Shaping a minibinder for a LysR family substrate-binding protein

A tryptophan on a helix, beside a strand that carries a tyrosine and an arginine, marks the site considered here. The target is the substrate-binding protein of a LysR family transcriptional regulator from Alphaproteobacteria, possibly just one domain of it, and the binder is a 64-residue minibinder. Every structure and binding outcome below is computed rather than measured.

Target sequence: MRDGDFDVVVTAETVSEDLYRIDHLYEEDYKVVVSKSHPLSELNTISLSTLAQTDMLDRLNCEMRDTLHGTCADHDHELYAAYRSNRVDWLVELARQGSGAVILPATAIPSDMGLVSKPIDGLEISRTVFALRYRHQTMRPGTNDLIREMARTPT

Starting binder: RRISVDVDLNGKKIRVVYSDDDKSVVSRFDEDYAVSPAVDRNGQPVLRIYDKDDPDFPLEIVLR

Predicted complex (target, then binder):
């Protein structure tokens, strides 16, 4: 972790507890994200069988990618990518254009792009968001108060 | 088979036409982007679009 100008890093990635103090902040669910013009926008929830019939915008660096694909396989479904990338901004732009569905955590969904989000029927996929700081780094005053405030107001 | 992709990436319009018959790509890009045909690790044909300044993170278009 490079610090430069701050004592705390917010992440969903798992890191070594030997070097870092890890504080749980909140959980957030993953959603199916499509354009308002996409046919899935008319549904309240999206089933795994519906996802299996959908052109997916496959996030290669999605924390839950293996879990999602494994759950689909357990129900005899397979997700098929039309596009793949590590670049979330490119996948979001393709979703805005109606080119497919992308799976995003709820807080990562851009506002004002004509996108809607839908839960996955009968399956909750979530991530835990943590605060990290070096275990032996001297903390600036107020750091603990900031961490507590972030845990009360997830973003 | 022919696949045509029109996409706006960060305000830059990209048109790619791929012909499976002769493995050719005709593209219209901003100079900062490149397109190459490739095969993924499962043997599936793809087109990769990448920023020349950040080539490790392409967009893959899966060809079916």
């Amino acid at each position: 972790m490079r610090d430069g100008d701050f004592d705390v890093v917010v992440t969903a990635e798992t890191v070594s507890e030997d070097l870092y103090r890890i504080d749980h902040l909140y959980e957030e669910d993953y959603k199916v994200v499509v354009s308002k013009s996409h046919p899935l926008s008319e549904l309240n929830t999206i089933s795994l069988s519906t996802l299996a019939q959908t052109d997916m915008l496959d996030r290669l660096n999605c924390e839950m990618r293996d879990t999602l694909h494994g759950t689909c396989a357990d129900h005899d479904h397979e997700l098929y990518a039309a596009y793949r990338s590590n670049r979330v901004d490119w996948l979001v732009e393709l979703a805005r254009q109606g080119s497919g569905a992308v799976i995003l955590p709820a807080t990562a969904i851009p506002s004002d792009m004509g996108l809607v989000s839908k839960p996955i029927d009968g399956l909750e996929i979530s991530r835990t968001v943590f605060a990290l700081r070096y275990r032996h780094q001297t903390m600036r005053p107020g750091t603990n108060d900031l961490i507590r405030e972030m845990a009360r107001t997830p973003t | 088979r022919r696949i045509s992709v029109d996409v706006d990436l960060n305000g830059k319009k990209i048109r790619v036409v791929y012909s499976d018959d002769d493995k050719s790509v005709v593209s219209r890009f901003d100079e900062d982007y490149a397109v190459s045909p490739a095969v993924d690790r499962n043997g599936q044909p793809v087109l990769r679009i990448y920023d020349k300044d950040d080539p490790d993170f392409p967009l893959e278009i899966v060809l079916r």

The binder's last strand pairs with the target's backbone at A82 and R84, while its first strand lies against the target helix bearing W90, E93 and L94. Each trial mutates the parent sequence, meaning the best binder so far, and is judged against it.

Binder L59, on the last strand, rests against the target's Y83, W90 and L94. Does L59→Y at least match the parent sequence in predicted binding? No, it falls far short. No reliable bound arrangement emerges. The space among these hydrophobic side chains probably suits leucine better than a longer, rigid ring with a polar tip.

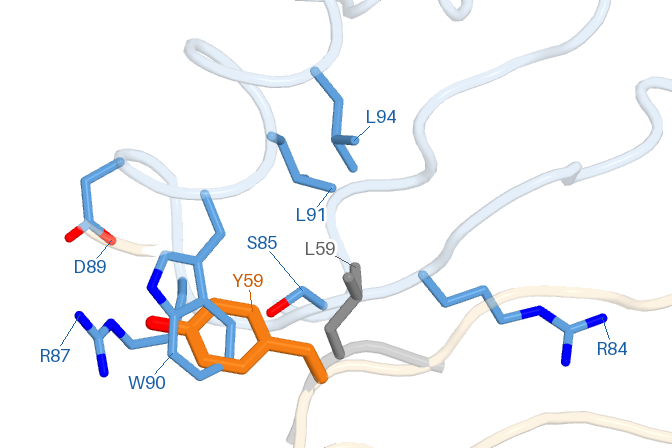
L59→Y is placed on the parent's pose near target W90 and L94, with the old side chain gray, the new one orange and target residues blue. Dashes in these pictures mark polar contacts in a single prediction; the discussion ignores those that don't recur across predictions.

Binder E60 makes both a backbone hydrogen bond and a salt bridge with target R84, while V62 sits against A81, A82 and R84. How does predicted affinity change with E60→K/V62→I? It falls sharply, and the binder finds no dependable position. Lysine puts a positive charge beside arginine, a likely cause, although this trial cannot separate the two mutations.

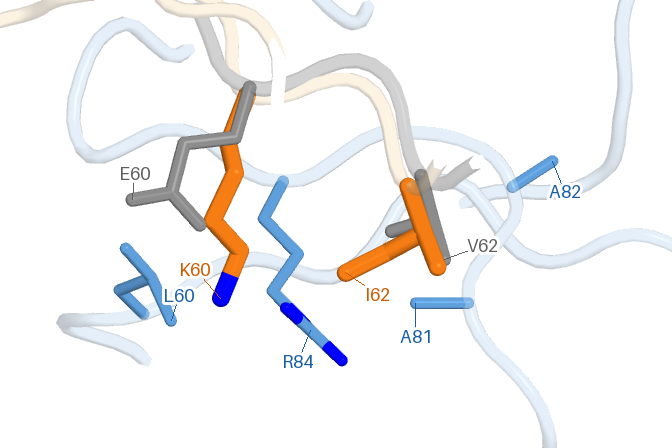
E60→K/V62→I is placed on the parent's pose beside target A81, A82 and R84.

Binder V62 also pairs its backbone with target A82. What does V62→K alone mean for predicted binding? Binding is predicted to be greatly reduced, with no convincing complex. Lysine probably fits the two alanines less well than compact valine, and it brings a positive charge near target R84.

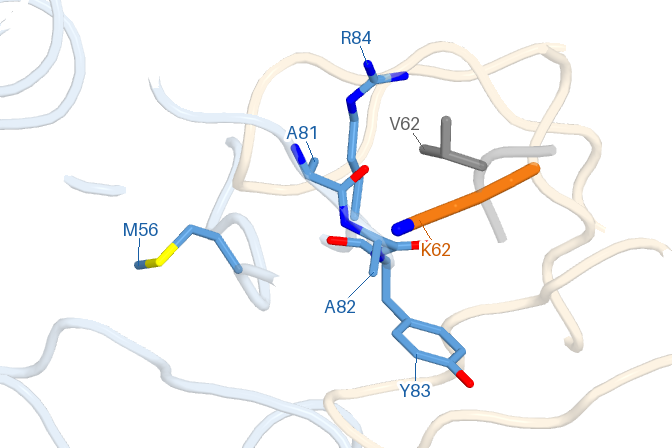
V62→K is placed on the parent's pose near target A81, A82 and R84.

The binder's terminal R64 leans on target Y80. Is R64→Y harmful or helpful to the modelled complex? Neither, as it comes out roughly neutral. Tyrosine touches Y80 and A81 and hydrogen-bonds to the A81 backbone, while binder V7 loses contact with target L94. Gains and losses may cancel, and the parent keeps its arginine.

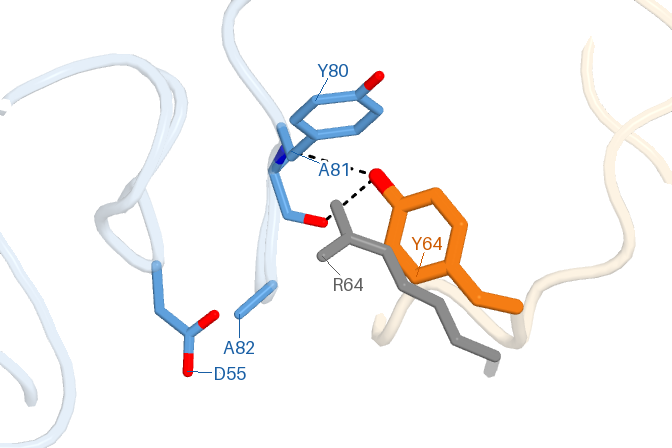
R64→Y is shown with target Y80, A81 and A82.

Binder V7, on the first strand, touches target L94. Is V7→T predicted to bind as well as the parent? No, it does far worse and yields no trustworthy pose. Threonine has nearly the shape of valine, so the likely cost is a hydroxyl placed in nonpolar surroundings.

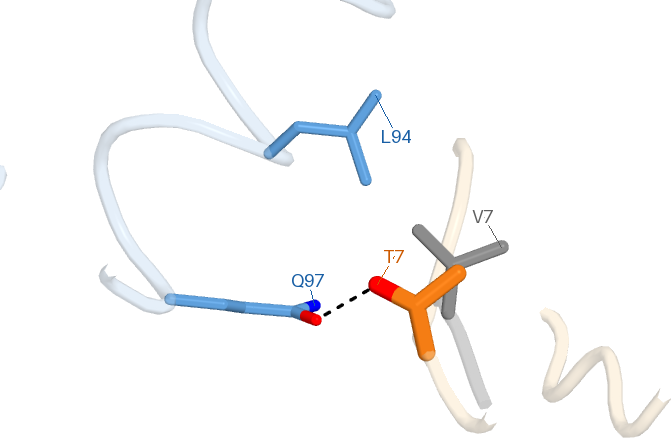
V7→T is shown with target L94 and Q97.

Binder D6 only grazes target Q97, and D8 lies near the similarly charged E93. Which way does predicted affinity move with D6→N/D8→H? It drops steeply, leaving the binding position uncertain. Removing an acid near E93 ought to ease repulsion, so the original contacts do not explain this result, and neither mutation can be singled out.

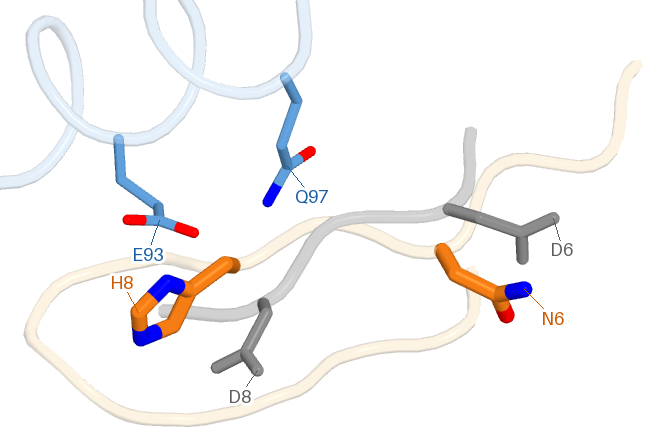
D6→N/D8→H is placed on the parent's pose near target E93 and Q97.

Binder D8 faces target E93, and L59 sits among Y83, W90 and L94. What is the expected binding consequence of D8→S/L59→Q? Expected binding is much reduced, with no credible docking. A polar amide in that hydrophobic cluster is the likelier culprit, though serine may contribute.

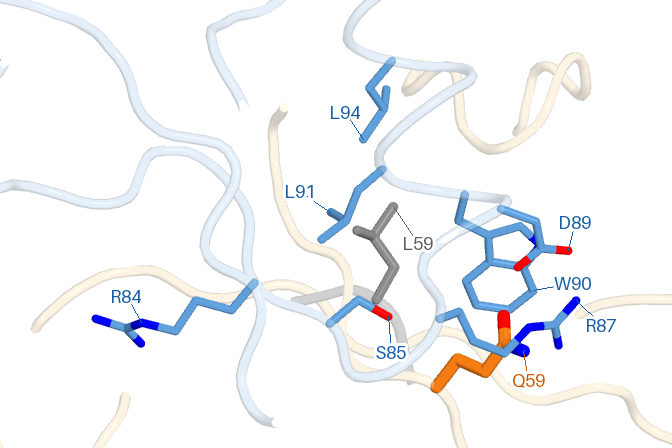
L59→Q, from D8→S/L59→Q, is placed on the parent's pose near target W90 and L94.

Binder F57, in the loop before the last strand, lies against target N86 and R87. Does F57→N help or harm predicted binding? It helps. Asparagine keeps both contacts and adds a hydrogen bond to N86. This polar target loop seems better served by an amide than by a ring unable to make that bond. N57 joins the parent sequence.

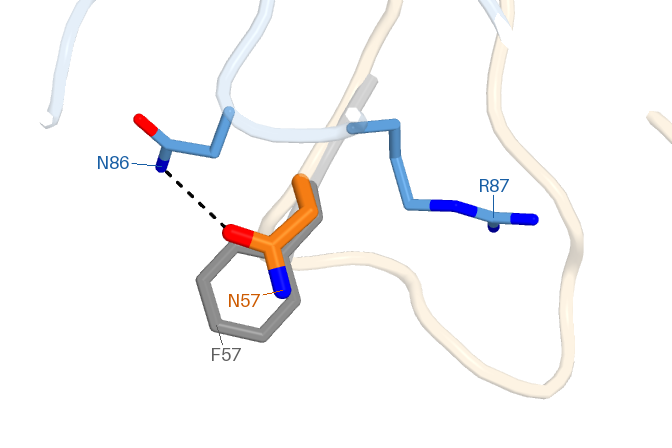
F57→N is shown with target N86 and R87.

Binder R64 contacts target Y80 at the edge of the site. Does R64→L reach the parent's predicted binding? No, it misses by a wide margin, and no reliable complex forms in the model. Arginine and tyrosine both offer a flat group and hydrogen-bonding capacity. Leucine has neither, which may be why it fares so differently.

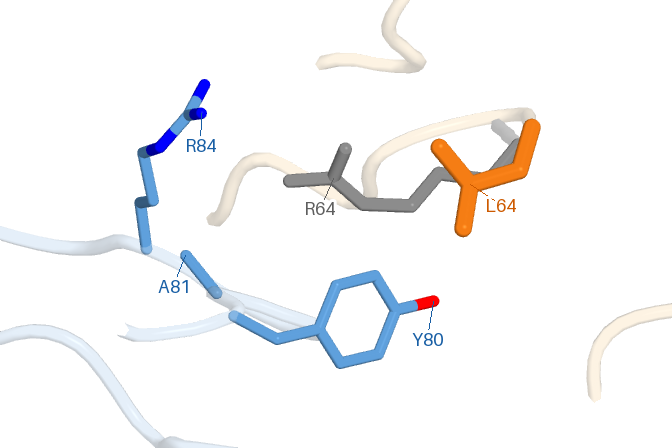
R64→L is placed on the parent's pose near target Y80 and A81.

Binder I49, on the fifth strand, just brushes target W90, while E60 pairs with R84. What happens to predicted affinity with I49→F/E60→P? It falls a long way, without a dependable pose. Proline lacks both the backbone NH used in strand pairing and the charge for a salt bridge. The larger phenylalanine could also crowd its neighbours.

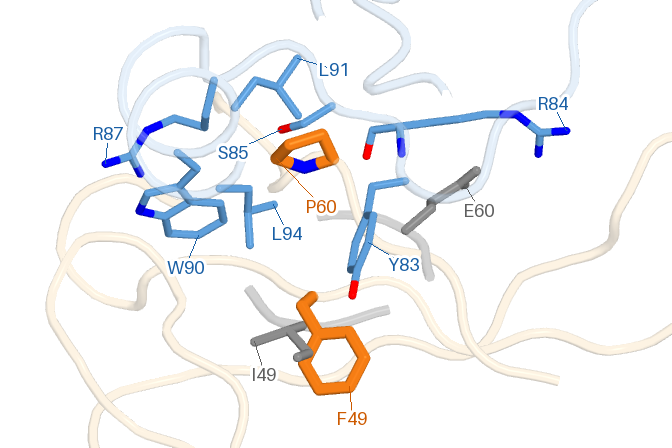
I49→F/E60→P is placed on the parent's pose near target Y83, R84 and W90.

Binder L9 rests on target W90, and E60 offsets the charge of R84. How is L9→F/E60→W predicted to affect binding? Predicted binding is strongly reduced, and the placement becomes uncertain. Tryptophan cannot keep the salt bridge, and phenylalanine may be too bulky beside W90. Either or both could be responsible.

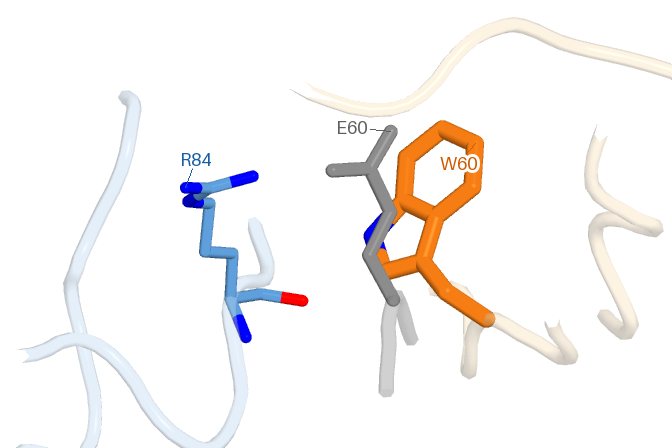
E60→W, from L9→F/E60→W, is placed on the parent's pose beside target R84.

In the current parent, binder D8 sits near target E93 and hydrogen-bonds to Q97 through backbone, while P58 makes a backbone bond to S85. Is D8→V/P58→I harmful or helpful in the prediction? It is helpful. V8 nestles against E93 without repulsion, and I58, which has the NH that proline lacks, makes backbone bonds to both S85 and N86.

The surroundings shift too. Binder N10 trades its hydrogen bond to target D89 for bonds to R87 and W90, and settles against W90. Binder D51 leaves W90, and binder D54 loses a salt bridge to R87. The gain cannot be assigned to one mutation, and both are carried forward.

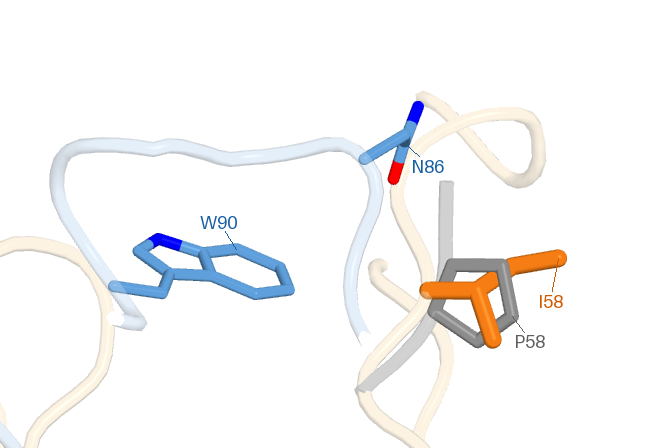
P58→I, from D8→V/P58→I, is shown with target N86 and W90.

Binder I58 now bonds to target S85 and N86, and E60 still pairs with R84. Does I58→V/E60→D equal the parent in predicted binding? No, it falls short. V58 keeps both backbone bonds, and D60 keeps the strand pairing but loses the salt bridge, probably because aspartate is too short. New contacts from binder L59 to L94, V62 to R84 and R64 to target D55 evidently do not compensate, though valine's share in the loss is unknown.

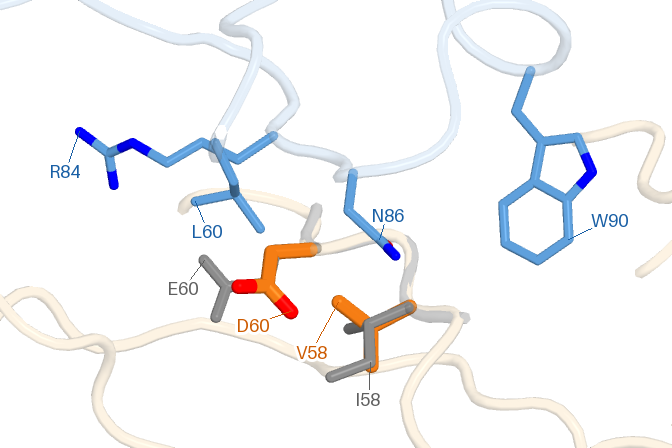
I58→V/E60→D is shown with target R84, N86 and W90.

Binder V5, on the first strand, scarcely reaches target Y83, and R28, on the third, has no lasting target contact. How does predicted affinity respond to V5→W/R28→S? It rises. Yet W5 still only grazes Y83 and S28 makes no steady contact, so the interface offers no explanation. Both mutations enter the parent sequence.

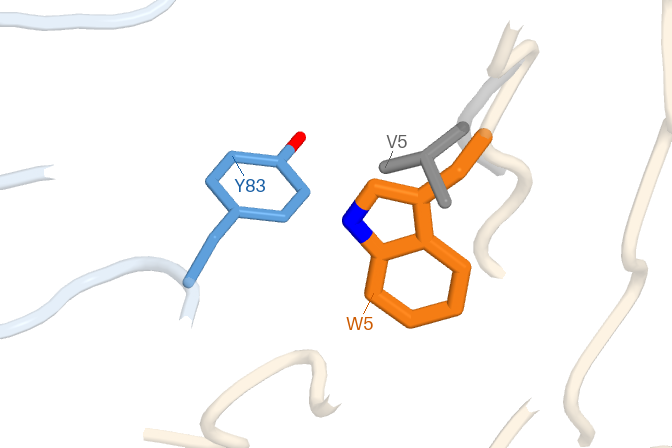
V5→W, from V5→W/R28→S, is shown with target Y83.

Binder V7 now lightly touches target Y83 and L94, and D40, on the fourth strand, forms a second salt bridge to R84. What follows for predicted binding from V7→L/D40→N? It is greatly reduced. L7 skims L94 and Q97, and N40 hardly meets R84. Binder V62 loses target A81, while R64 gains a salt bridge to target D55. Losing the charge at position 40 is a plausible cause, but leucine may also fit poorly.

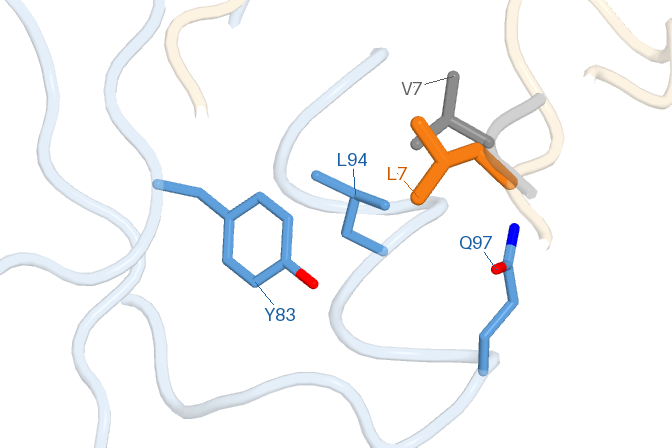
V7→L, from V7→L/D40→N, is shown with target Y83, L94 and Q97.

Binder V16, on the second strand, has no regular target contact, while V62 covers target A81 and A82. Does V16→I/V62→I help or harm the computed complex? Neither, as it is about level with the parent, which stays unchanged. I16 remains away from the interface, and I62 keeps the valine's contacts and also reaches R84. This tolerance of isoleucine suggests that lysine caused the earlier loss with E60→K/V62→I, although the parent differed then.

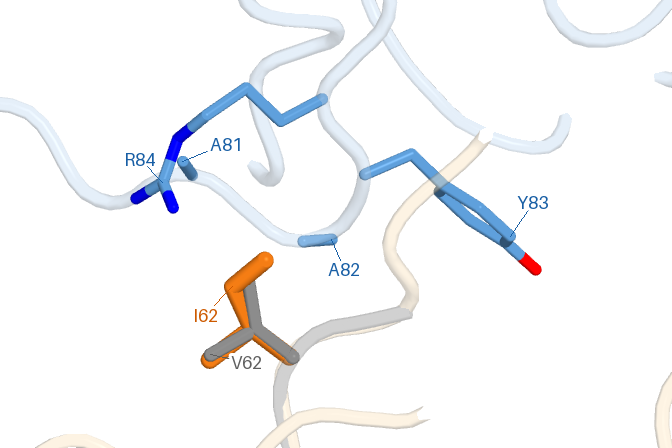
V62→I, from V16→I/V62→I, is shown with target A81, A82 and R84.

Binder N10, in a loop, hydrogen-bonds to target R87 and W90 and lies against the tryptophan, while D40 pairs with R84. Is N10→G/D40→N predicted to hold the parent's level of binding? No, it is far below. G10 loses both bonds and only grazes W90, and N40 again gives up the salt bridge. Binder E60 and V62 move against R84, apparently too little to offset this. Both variants containing D40→N fare badly, which casts suspicion on it without isolating it.

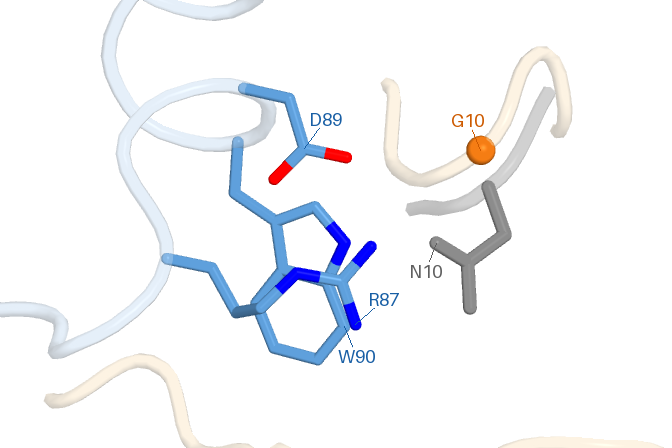
N10→G, from N10→G/D40→N, is shown with target R87, D89 and W90.

The best design overall carries V5→W/D8→V/R28→S/F57→N/P58→I. It is predicted to bind far better than the starting binder, and its interface is modelled with confidence.

Final binder: RRISWDVVLNGKKIRVVYSDDDKSVVSSFDEDYAVSPAVDRNGQPVLRIYDKDDPDNILEIVLR

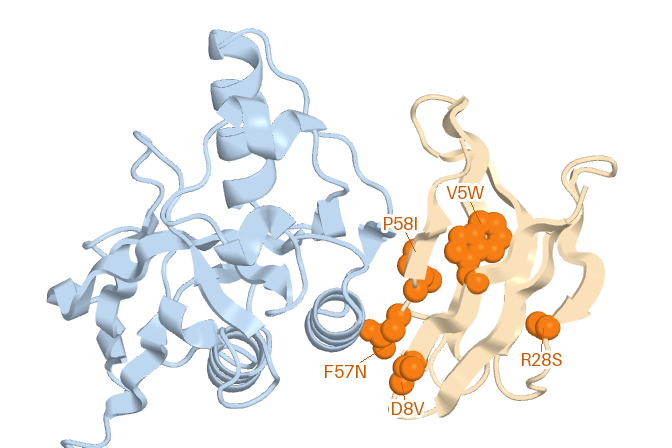
The final complex is shown with the target pale blue, the binder pale orange and the side chains that differ from the start as orange spheres.

The predictions favor a binder that pairs a strand with target A82 and R84 through positions 62 and 60, then continues the backbone bonding to S85 and N86 from positions 58 and 56. Along that strand, they favor leucine at 59 against Y83 and W90, with isoleucine at 61 also meeting Y83, and valine or isoleucine at 62 over the alanines. Target R84 appears to want two acidic partners, glutamate at 60 and aspartate at 40, although neither was changed alone.

Around target N86, R87 and W90, the favored design places asparagines at 57 and 10 for hydrogen bonding and leucine at 9 against the tryptophan. It has valine at 7, and another at 8 facing E93. Arginine or tyrosine suits position 64 beside Y80. The predictions argue against polar or oversized side chains at 59, threonine at 7, lysine at 62, leucine at 64, and changes that remove the salt bridges to R84 or interrupt the strand pairing.